# Designing a minibinder against a response regulator receiver domain

The target is a response regulator receiver domain-containing protein from Alphaproteobacteria, possibly just one domain of it.

Target sequence: MDMCDLVEEAGFEAVLARDADHAIAILTGRLDITIVFTDIDMPGSMNGLKLAAAIRERWPPIEIIITTAGLAPDLSSLPARAIFLPKPLVPDDAIRTLQTLAP

Starting binder: QRALKEGKYKNYVLLAGNPSFSSLWDRFMSRVRRKMREGGISEIEAIELLSEKSIKRLVDPDYREDFRRKIREYIEELEAAQ

Predicted complex (target, then binder):
Amino acid sequence: MDMCDLVEEAGFEAVLARDADHAIAILTGRLDITIVFTDIDMPGSMNGLKLAAAIRERWPPIEIIITTAGLAPDLSSLPARAIFLPKPLVPDDAIRTLQTLAP
Amino acid sequence: QRALKEGKYKNYVLLAGNPSFSSLWDRFMSRVRRKMREGGISEIEAIELLSEKSIKRLVDPDYREDFRRKIREYIEELEAAQ
């Protein structure tokens, strides 16, 4: 099950960003995004950890989930209240996490 | 918070970094191949059946345009190989 399918099964709609700059542009232009689910490994100006820190600073209410197939980050390096889910994602855990964060 | 609770806005999850454009294409093609196997249809037929849902998930018009262009170019390559 891919990430868009998981998000829809959890009761949300998915919005896709190419990289961190695109994600920030999307967040700047709309108010209906309540959760950001980011991979650490992204091309462009910043990786997913830097994106998560920027989001926490600029949009404090947005909930953040961080995932990677690579080396797990030190949990102390995550922004406050961010959730880490390692890949491969367990579908029921990912869906439950999203539903816990629903407004 | 009260306005959101009263249901005037959809709640969206932004997916960043996991769906690079190349990764999105690879996952789309995996779904195409699965649809071909399950439905006994051609690759072009499977692409046409699945492309609208995949494009709808892309909110950015430039990203949608890039994905449409890649689909069109891929179909043209398949037709040229016949």
């Amino acid at each position: 099950m891919d990430m868009c399918d998981l998000v829809e099964e959890a009761g949300f709609e998915a919005v896709l960003a190419r990289d961190a700059d695109h994600a920030i542009a999307i967040l700047t232009g709309r108010l209906d995004i309540t959760i950001v689910f980011t991979d650490i490994d992204m091309p462009g100006s910043m990786n997913g950890l830097k994106l998560a820190a920027a989001i926490r600073e600029r949009w404090p209410p947005i909930e953040i989930i961080i995932t990677t197939a690579g080396l797990a980050p030190d949990l102390s390096s995550l922004p406050a209240r961010a959730i880490f889910l390692p890949k491969p994602l367990v579908p029921d855990d990912a869906i439950r996490t999203l539903q816990t964060l629903a407004p | 918070q009260r306005a959101l609770k009263e249901g005037k806005y959809k709640n969206y999850v932004l997916l960043a970094g996991n769906p690079s454009f190349s990764s999105l294409w690879d996952r789309f093609m995996s779904r195409v191949r699965r649809k071909m196997r399950e439905g006994g249809i051609s690759e072009i037929e499977a692409i046409e059946l699945l492309s609208e849902k995949s494009i709808k998930r892309l909110v950015d018009p430039d990203y949608r345009e890039d994905f449409r262009r890649k689909i069109r170019e891929y179909i043209e390559e398949l037709e040229a190989a016949q």

Nothing here is measured in a lab: every structure and every outcome is a model's prediction.

1. What happens when the binder takes the swaps V13L, L15Y, L24G and Y63I? The first two lie in its strand and the others in helices. The starting design has no reliable placement on the target, so their contacts are unknown. Prediction: this candidate is about as likely to bind as the start, by the model. Its placement is still uncertain, and the start is kept.

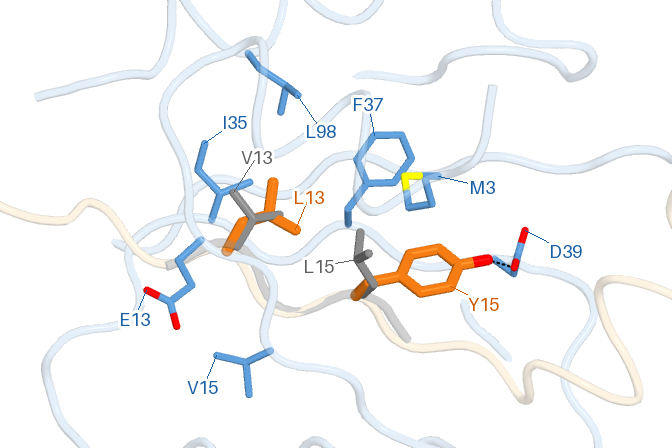
V13L and L15Y near target Met3, Val15, Ile35 and Phe37, with old side chains gray, new ones orange and target residues blue. In every panel, a dashed line is a polar contact in that particular model; some don't hold up in repeat predictions, and the text doesn't count them.

2. What about K10D, V13L, L14F and K53A? These remove two positive charges from the binder, add a negative one and enlarge two strand residues, all without known partners. Prediction: the candidate is predicted to bind worse and is set aside. With neither design reliably placed, contacts cannot explain why.

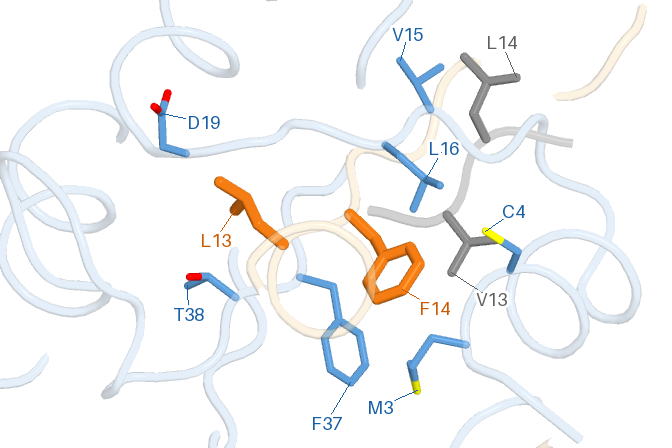
V13L and L14F near target Met3, Val15, Leu16 and Phe37, with the old binder laid onto the new pose.

3. How does A16G fare alone? Binder Ala16 is a strand residue, again with no known contacts. Prediction: the model makes binding less likely, so the start stays. The placement remains uncertain, though the added flexibility of glycine may weaken the strand.

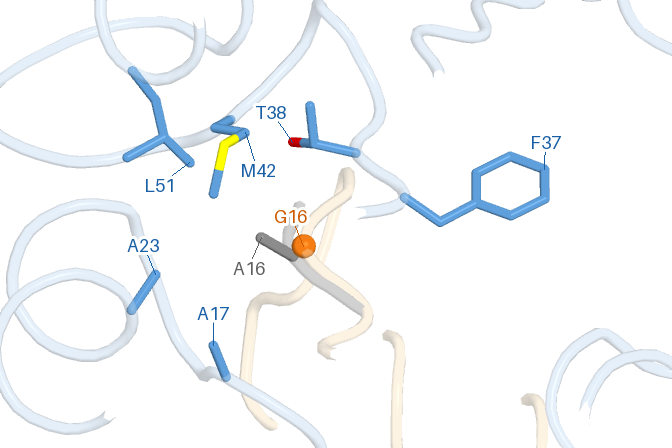
A16G near target Ala17, Phe37, Thr38 and Met42.

4. Suppose the start takes N11G, L15V and R57A, in a loop, the strand and the third helix, none with established contacts. What follows? Prediction: this candidate is predicted to bind better and becomes the best design so far. A definite pose appears. Binder Gly11 forms a backbone hydrogen bond with target Glu13. Binder Val15 bonds through its backbone to target Val15 and Ala17, and rests against target Met3, Cys4 and Leu16. Binder Ala57 has no consistent partner. Valine suits strands and may help this one pair with the target's, but no swap is tested alone.

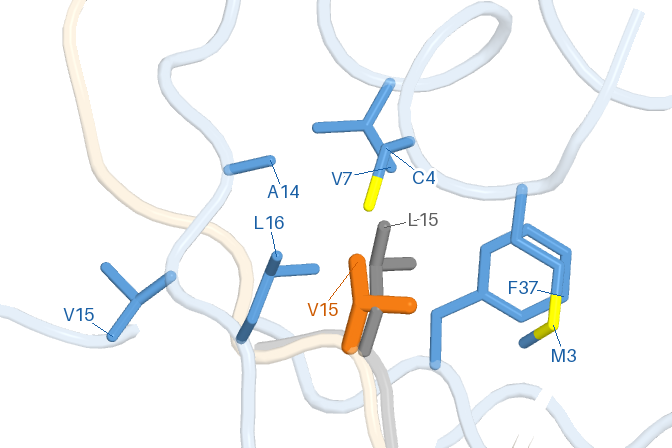
L15V among target Met3, Cys4, Val15 and Leu16.

5. What does K10I do to this design? Binder Lys10, in the loop before the strand, only grazes target Gly11. Prediction: binding is predicted to be essentially unchanged, and the swap is not kept. Binder Ile10 gains a backbone hydrogen bond with target Gly11 and lies against it and target Phe12. Contacts at this edge apparently add little on their own.

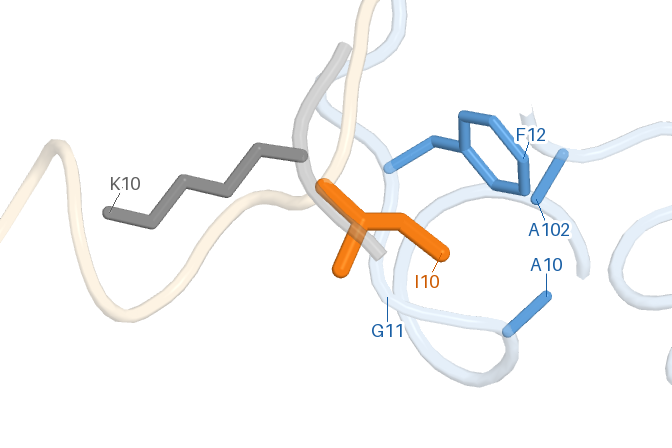
K10I beside target Gly11 and Phe12.

6. And Q1S? Gln1, at the binder's very tip, makes no lasting contact with the target. Prediction: the candidate is no more or less likely to bind, by the model. Serine finds no partner either, which probably explains the tie, and candidate 4 remains the best design so far.

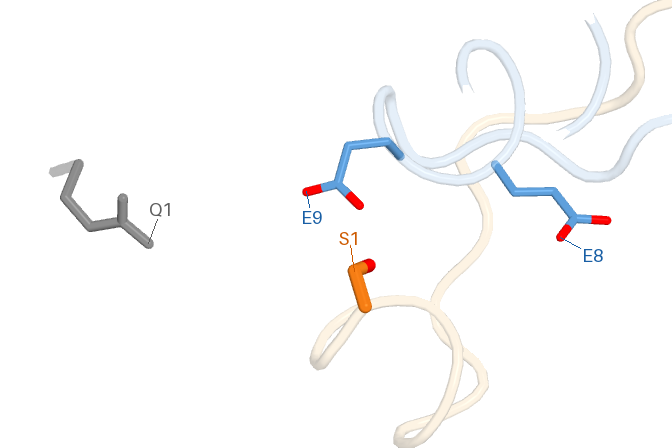
Q1S with target Glu8 and Glu9, the old binder laid onto the new pose.

7. What comes of Y12V, V13A and G17A together? Binder Tyr12 touches target Glu13, Val15, Asp32 and Ile33, with a backbone bond to target Thr34. Binder Val13 nestles among target Val7, Phe12, Ile35 and Leu98, with backbone bonds to target Glu13 and Val15. Binder Gly17 bonds to the backbone of target Ala17. Prediction: worse binding is predicted, and the swaps are dropped. The reliable pose disappears. Shrinking two neighboring strand residues may remove too much packing, although the change at 17 could contribute.

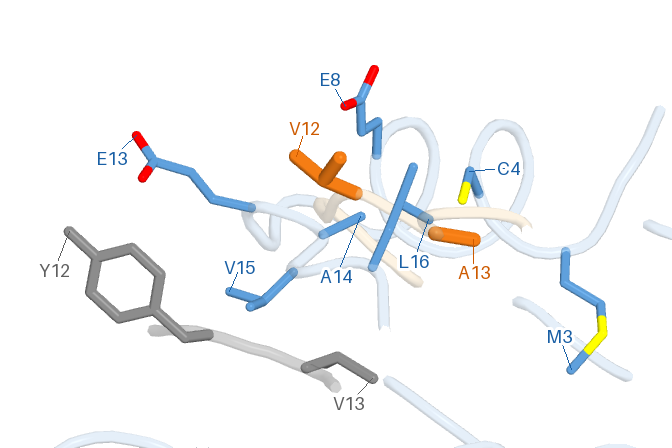
Y12V and V13A near target Glu13, Ala14 and Val15, with the variant laid onto the earlier design's pose.

8. How do Y12K, N18D, P19N and F21P change things? Binder Tyr12 lies across target Glu13, Val15, Asp32 and Ile33. Beyond the strand, binder Asn18 touches target Pro43, binder Pro19 has no regular partner, and binder Phe21 leans on target Met42 and Pro43. Prediction: the candidate is far more likely to bind, by the model, and all four swaps carry forward. The pose shifts. Binder Lys12 forms a salt bridge with target Asp32, despite the positive target Arg30 nearby, and binder Asn19 hydrogen-bonds to the backbone of target Ala17. Binder Asp18 and Pro21 sit free, while binder Arg27 and Arg31 reach target Asp2 and Asp5. Better charge matching is a plausible reason, but the credit belongs to the group.

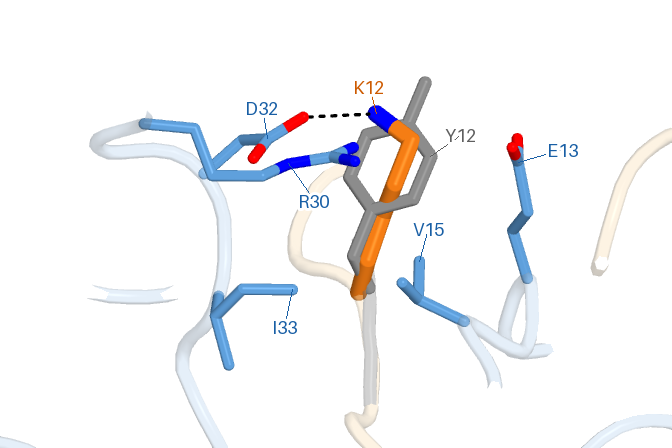
Y12K near target Glu13, Arg30 and Asp32.

9. Where does L58I lead? Binder Leu58, in the loop after the third helix, just brushes target Leu16. Prediction: the candidate is predicted to bind better and is now the best design so far. Binder Ile58 makes equally faint contact, but binder Leu24 now meets target Leu16. The effect may be indirect, with the differently branched side chain adjusting how the binder's helices sit.

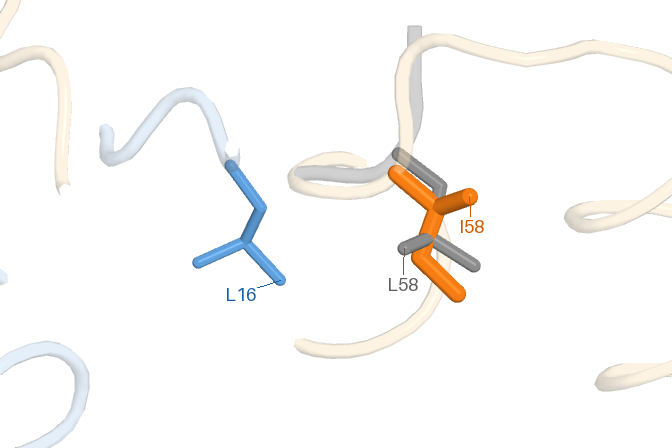
L58I beside target Leu16.

10. What if K10I returns alongside V15A and G17Q? Binder Lys10 now has no stable contact. Binder Val15 rests on target Met3 and Leu16, and binder Gly17 skims target residues including Ala17, Asp39 and Met42. Prediction: by the model, binding is more likely, so all three swaps are kept. Binder Ile10 again meets target Gly11 and Phe12. Binder Ala15 gives up its packing but keeps its backbone bonds, and binder Gln17 reaches target Met3 and Asp39. Binder Gly11 and Ala16 gain hydrogen bonds to target Glu13 and Thr38. A small residue at 15 may let the strand settle closer. K10I alone made no difference earlier, hinting that the other swaps or the new setting matter.

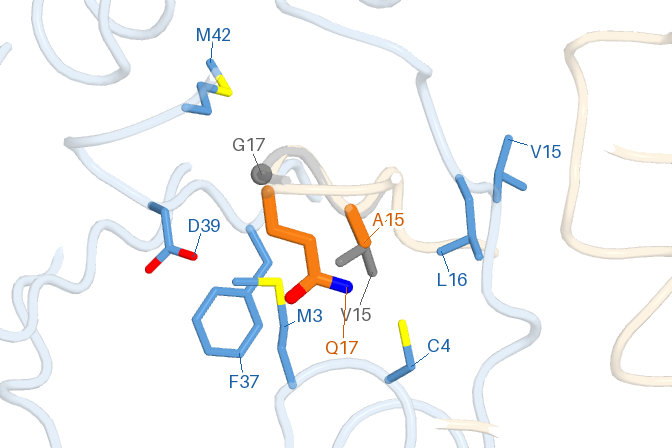
V15A and G17Q near target Met3, Leu16 and Asp39.

11. What is the effect of A15M, Q17G and D60R? Binder Ala15 makes only backbone bonds, binder Gln17 touches target Met3 and Asp39, and binder Asp60 forms a salt bridge with target Arg18. Prediction: this candidate is predicted to bind far worse and is discarded. Binder Met15 presses on target Met3, Cys4, Val7 and Leu16, while binder Gly17 makes only glancing contact. Binder Arg60 puts a positive charge beside target Arg18, and binder Arg27 loses its salt bridge to target Asp2. Repulsion and crowding could both be responsible.

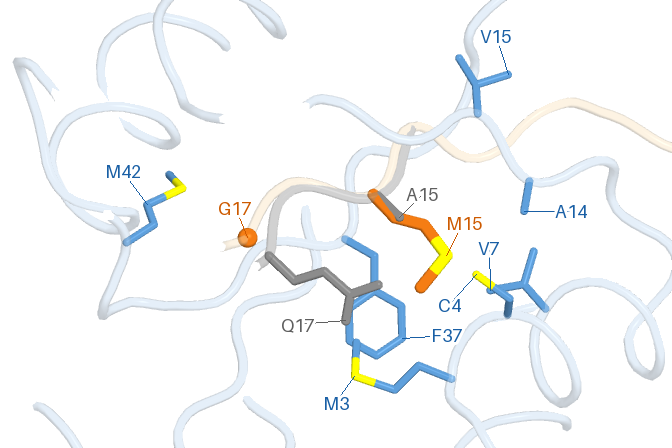
A15M near target Met3, Cys4 and Val7, with Q17G.

12. What does V13A do by itself? Binder Val13 sits against the hydrophobic target residues Val7, Phe12 and Ile35. Prediction: the model makes binding far less likely, and the valine stays. Binder Ala13 keeps its backbone bonds but no longer reaches target Ile35. Farther away, binder Val59 loses its backbone bond to target Leu16, and binder Arg31 trades a salt bridge with target Glu8 for one with target Asp2. Valine probably anchors the strand by filling a pocket that alanine leaves partly empty.

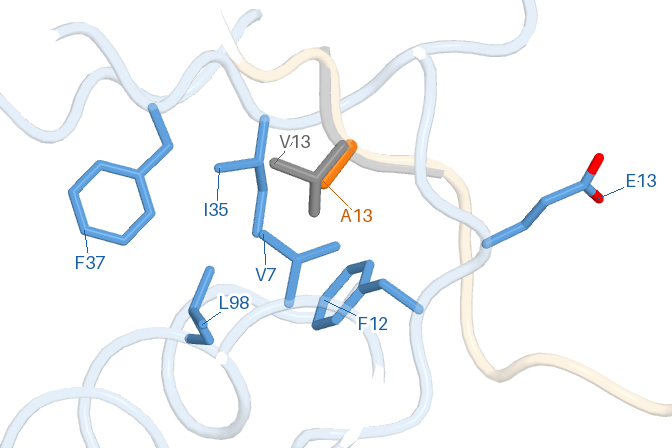
V13A among target Val7, Phe12 and Ile35.

13. How does the design respond to K12R, V59A and Y63H? Binder Lys12 pairs with target Asp32. Binder Val59 touches target His22 and Ile26 and bonds to the backbone of target Leu16, while binder Tyr63 lies against target Arg18. Prediction: far worse binding is predicted, so nothing carries forward. Binder Arg12 adds a salt bridge with target Glu13, and binder His63 still touches target Arg18. Binder Ala59, however, retains only target Ile26. That lost grip may outweigh the extra charge pairing, though the swaps are not separated.

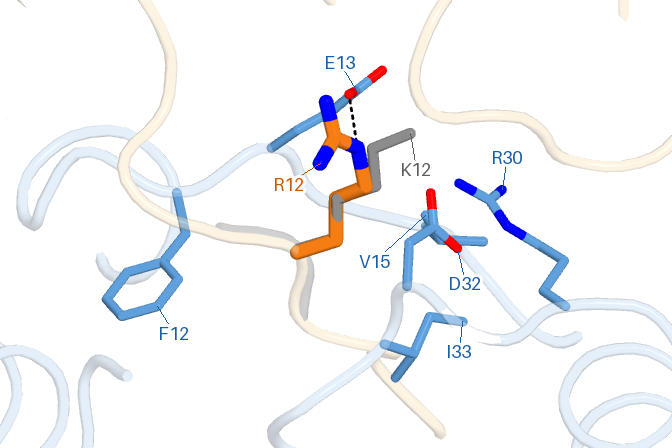
K12R near target Glu13, Arg30 and Asp32.

14. What about K12L, V13F, L14N and R31G? Binder Lys12 pairs with target Asp32, and binder Val13 occupies its hydrophobic pocket. Binder Leu14 is surrounded by target Ala23, Ile26, Leu27, Ile33 and Val36, and binder Arg31 forms salt bridges with target Asp5 and Glu8. Prediction: the candidate is far less likely to bind, by the model, and is set aside. It adopts a different pose. Binder Leu12 takes over much of the patch that binder Leu14 held, binder Phe13 switches its backbone bonds to target Thr34 and Ile35, and binder Asn14 moves to target Asp32 and Ile33. Binder Gly31 loses contact. The altered pattern of polar and hydrophobic residues seems to put the strand out of register.

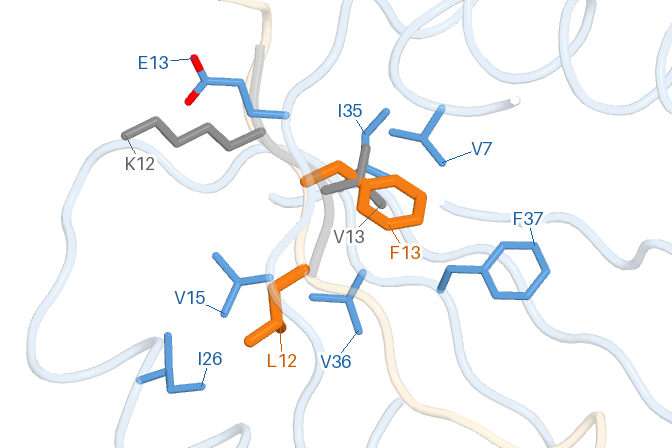
V13F and K12L near target Val7, Ile26, Ile35 and Phe37.

15. What follows from Y9Q, V13A, Q17I and I58R? Binder Tyr9 rests on target Phe12 and Glu13, and binder Val13 on target Val7, Phe12 and Ile35. Binder Gln17 meets target Met3 and Asp39, while binder Ile58 grazes target Leu16. Prediction: this candidate is predicted to bind far worse and is not kept. No dependable pose remains. V13A alone already causes a large predicted loss, so it may account for much of this one.

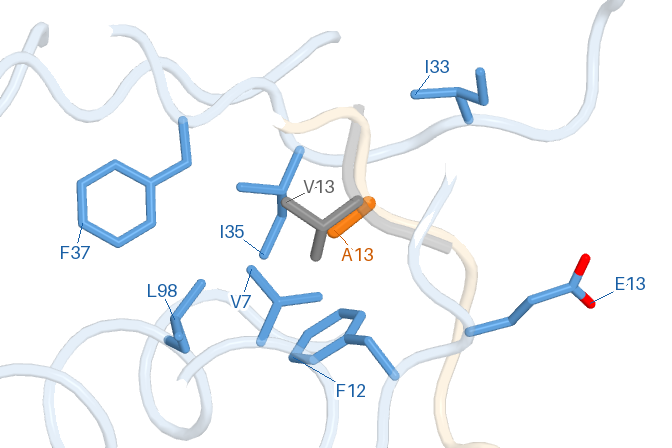
V13A near target Val7, Phe12, Ile35 and Phe37.

16. What happens with Q17S, P21I and A57R? Binder Gln17 lies against target Met3 and Asp39, and binder Pro21 has no regular contact. Binder Ala57 tucks against target Ala14 and Leu16, bonding to the latter's backbone. Prediction: by the model, binding is far less likely, and the swaps are dropped. Binder Ser17 hydrogen-bonds to target Asp39, and binder Ile21 stays free. Binder Arg57 forms salt bridges with target Asp5 and Glu8, but binder Arg31 loses target Glu8, and binder Val59 loses target His22 and its bond to target Leu16. The long arginine may displace its neighbors, although the other swaps could share the blame.

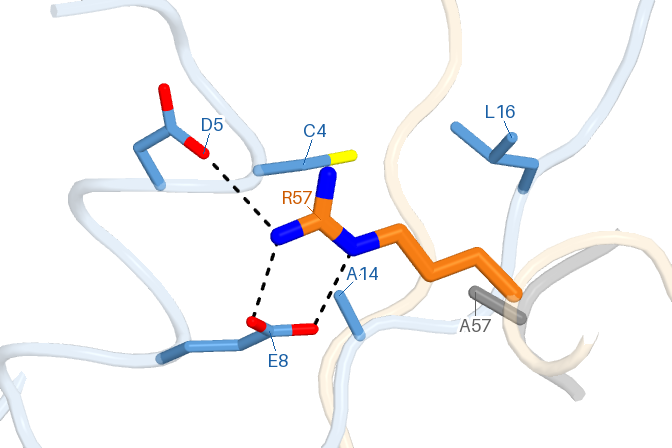
A57R near target Asp5, Glu8, Ala14 and Leu16.

17. How does Y63D fare? Binder Tyr63, in the fourth helix, lies against target Arg18. Prediction: the candidate is predicted to bind worse, so the tyrosine stays. Binder Asp63 forms a salt bridge with target Arg18, but binder Val59 again loses its backbone bond to target Leu16. Binder Asp60 already pairs with that arginine in the best design so far, so a second acid may offer less than the broad tyrosine ring.

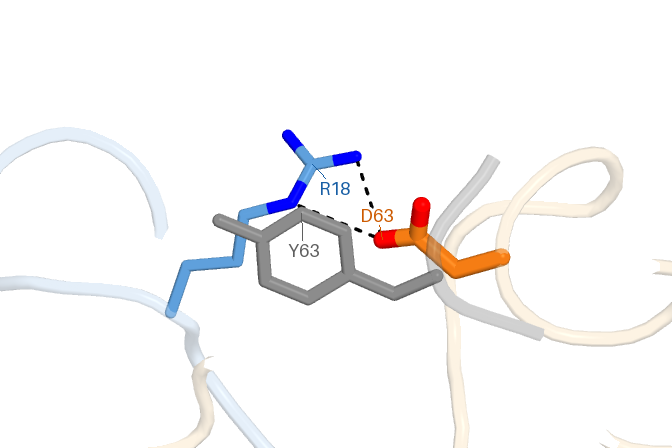
Y63D beside target Arg18.

Candidate 10 is the best overall. It has a confidently modelled interface and is predicted to bind far better than the start, carrying K10I, N11G, Y12K, L15A, G17Q, N18D, P19N, F21P, R57A and L58I.

Final binder: QRALKEGKYIGKVLAAQDNSPSSLWDRFMSRVRRKMREGGISEIEAIELLSEKSIKAIVDPDYREDFRRKIREYIEELEAAQ

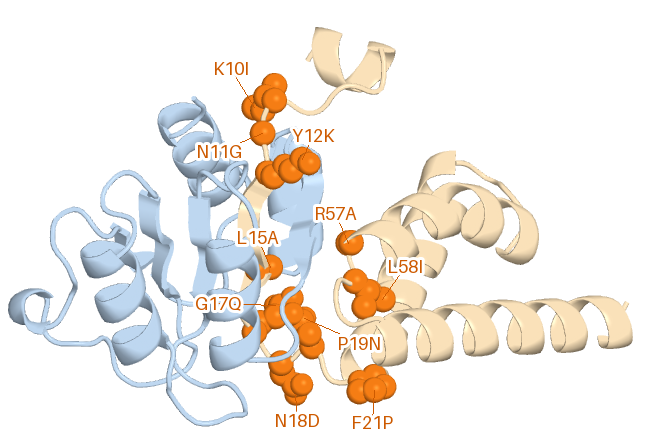
The final complex, with the target pale blue, the binder pale orange and side chains that differ from the start as orange spheres.

What does this target want from a binder? The predictions favor a strand, binder residues 12 to 16, that pairs backbone to backbone with target residues 13 to 17 on one side and 34 to 39 on the other. Valine at binder position 13, facing target Val7, Phe12 and Ile35, has the clearest support. Leucine at binder position 14 covers the hydrophobic patch around target Ile26 and Leu27. Small residues at binder positions 15 and 57, glutamine at 17 and valine at 59 also belong to the favored design, though their evidence comes from grouped swaps.

Around this core, the predictions favor complementary charges: binder Lys12 against target Asp32, binder Arg27 and Arg31 against target Asp2, Asp5 and Glu8, and binder Asp60 against target Arg18. Tyrosine at binder position 63 and isoleucine at 58 are each favored in a single-swap comparison.

The predictions argue against alanine at binder position 13 and aspartate at 63. More tentatively, they disfavor a polar residue at 14, bulk at 15 or 57, a smaller residue at 59 and positive charge at 60. A new salt bridge is no assurance of better predicted binding, particularly when the packing and backbone bonds around it are lost.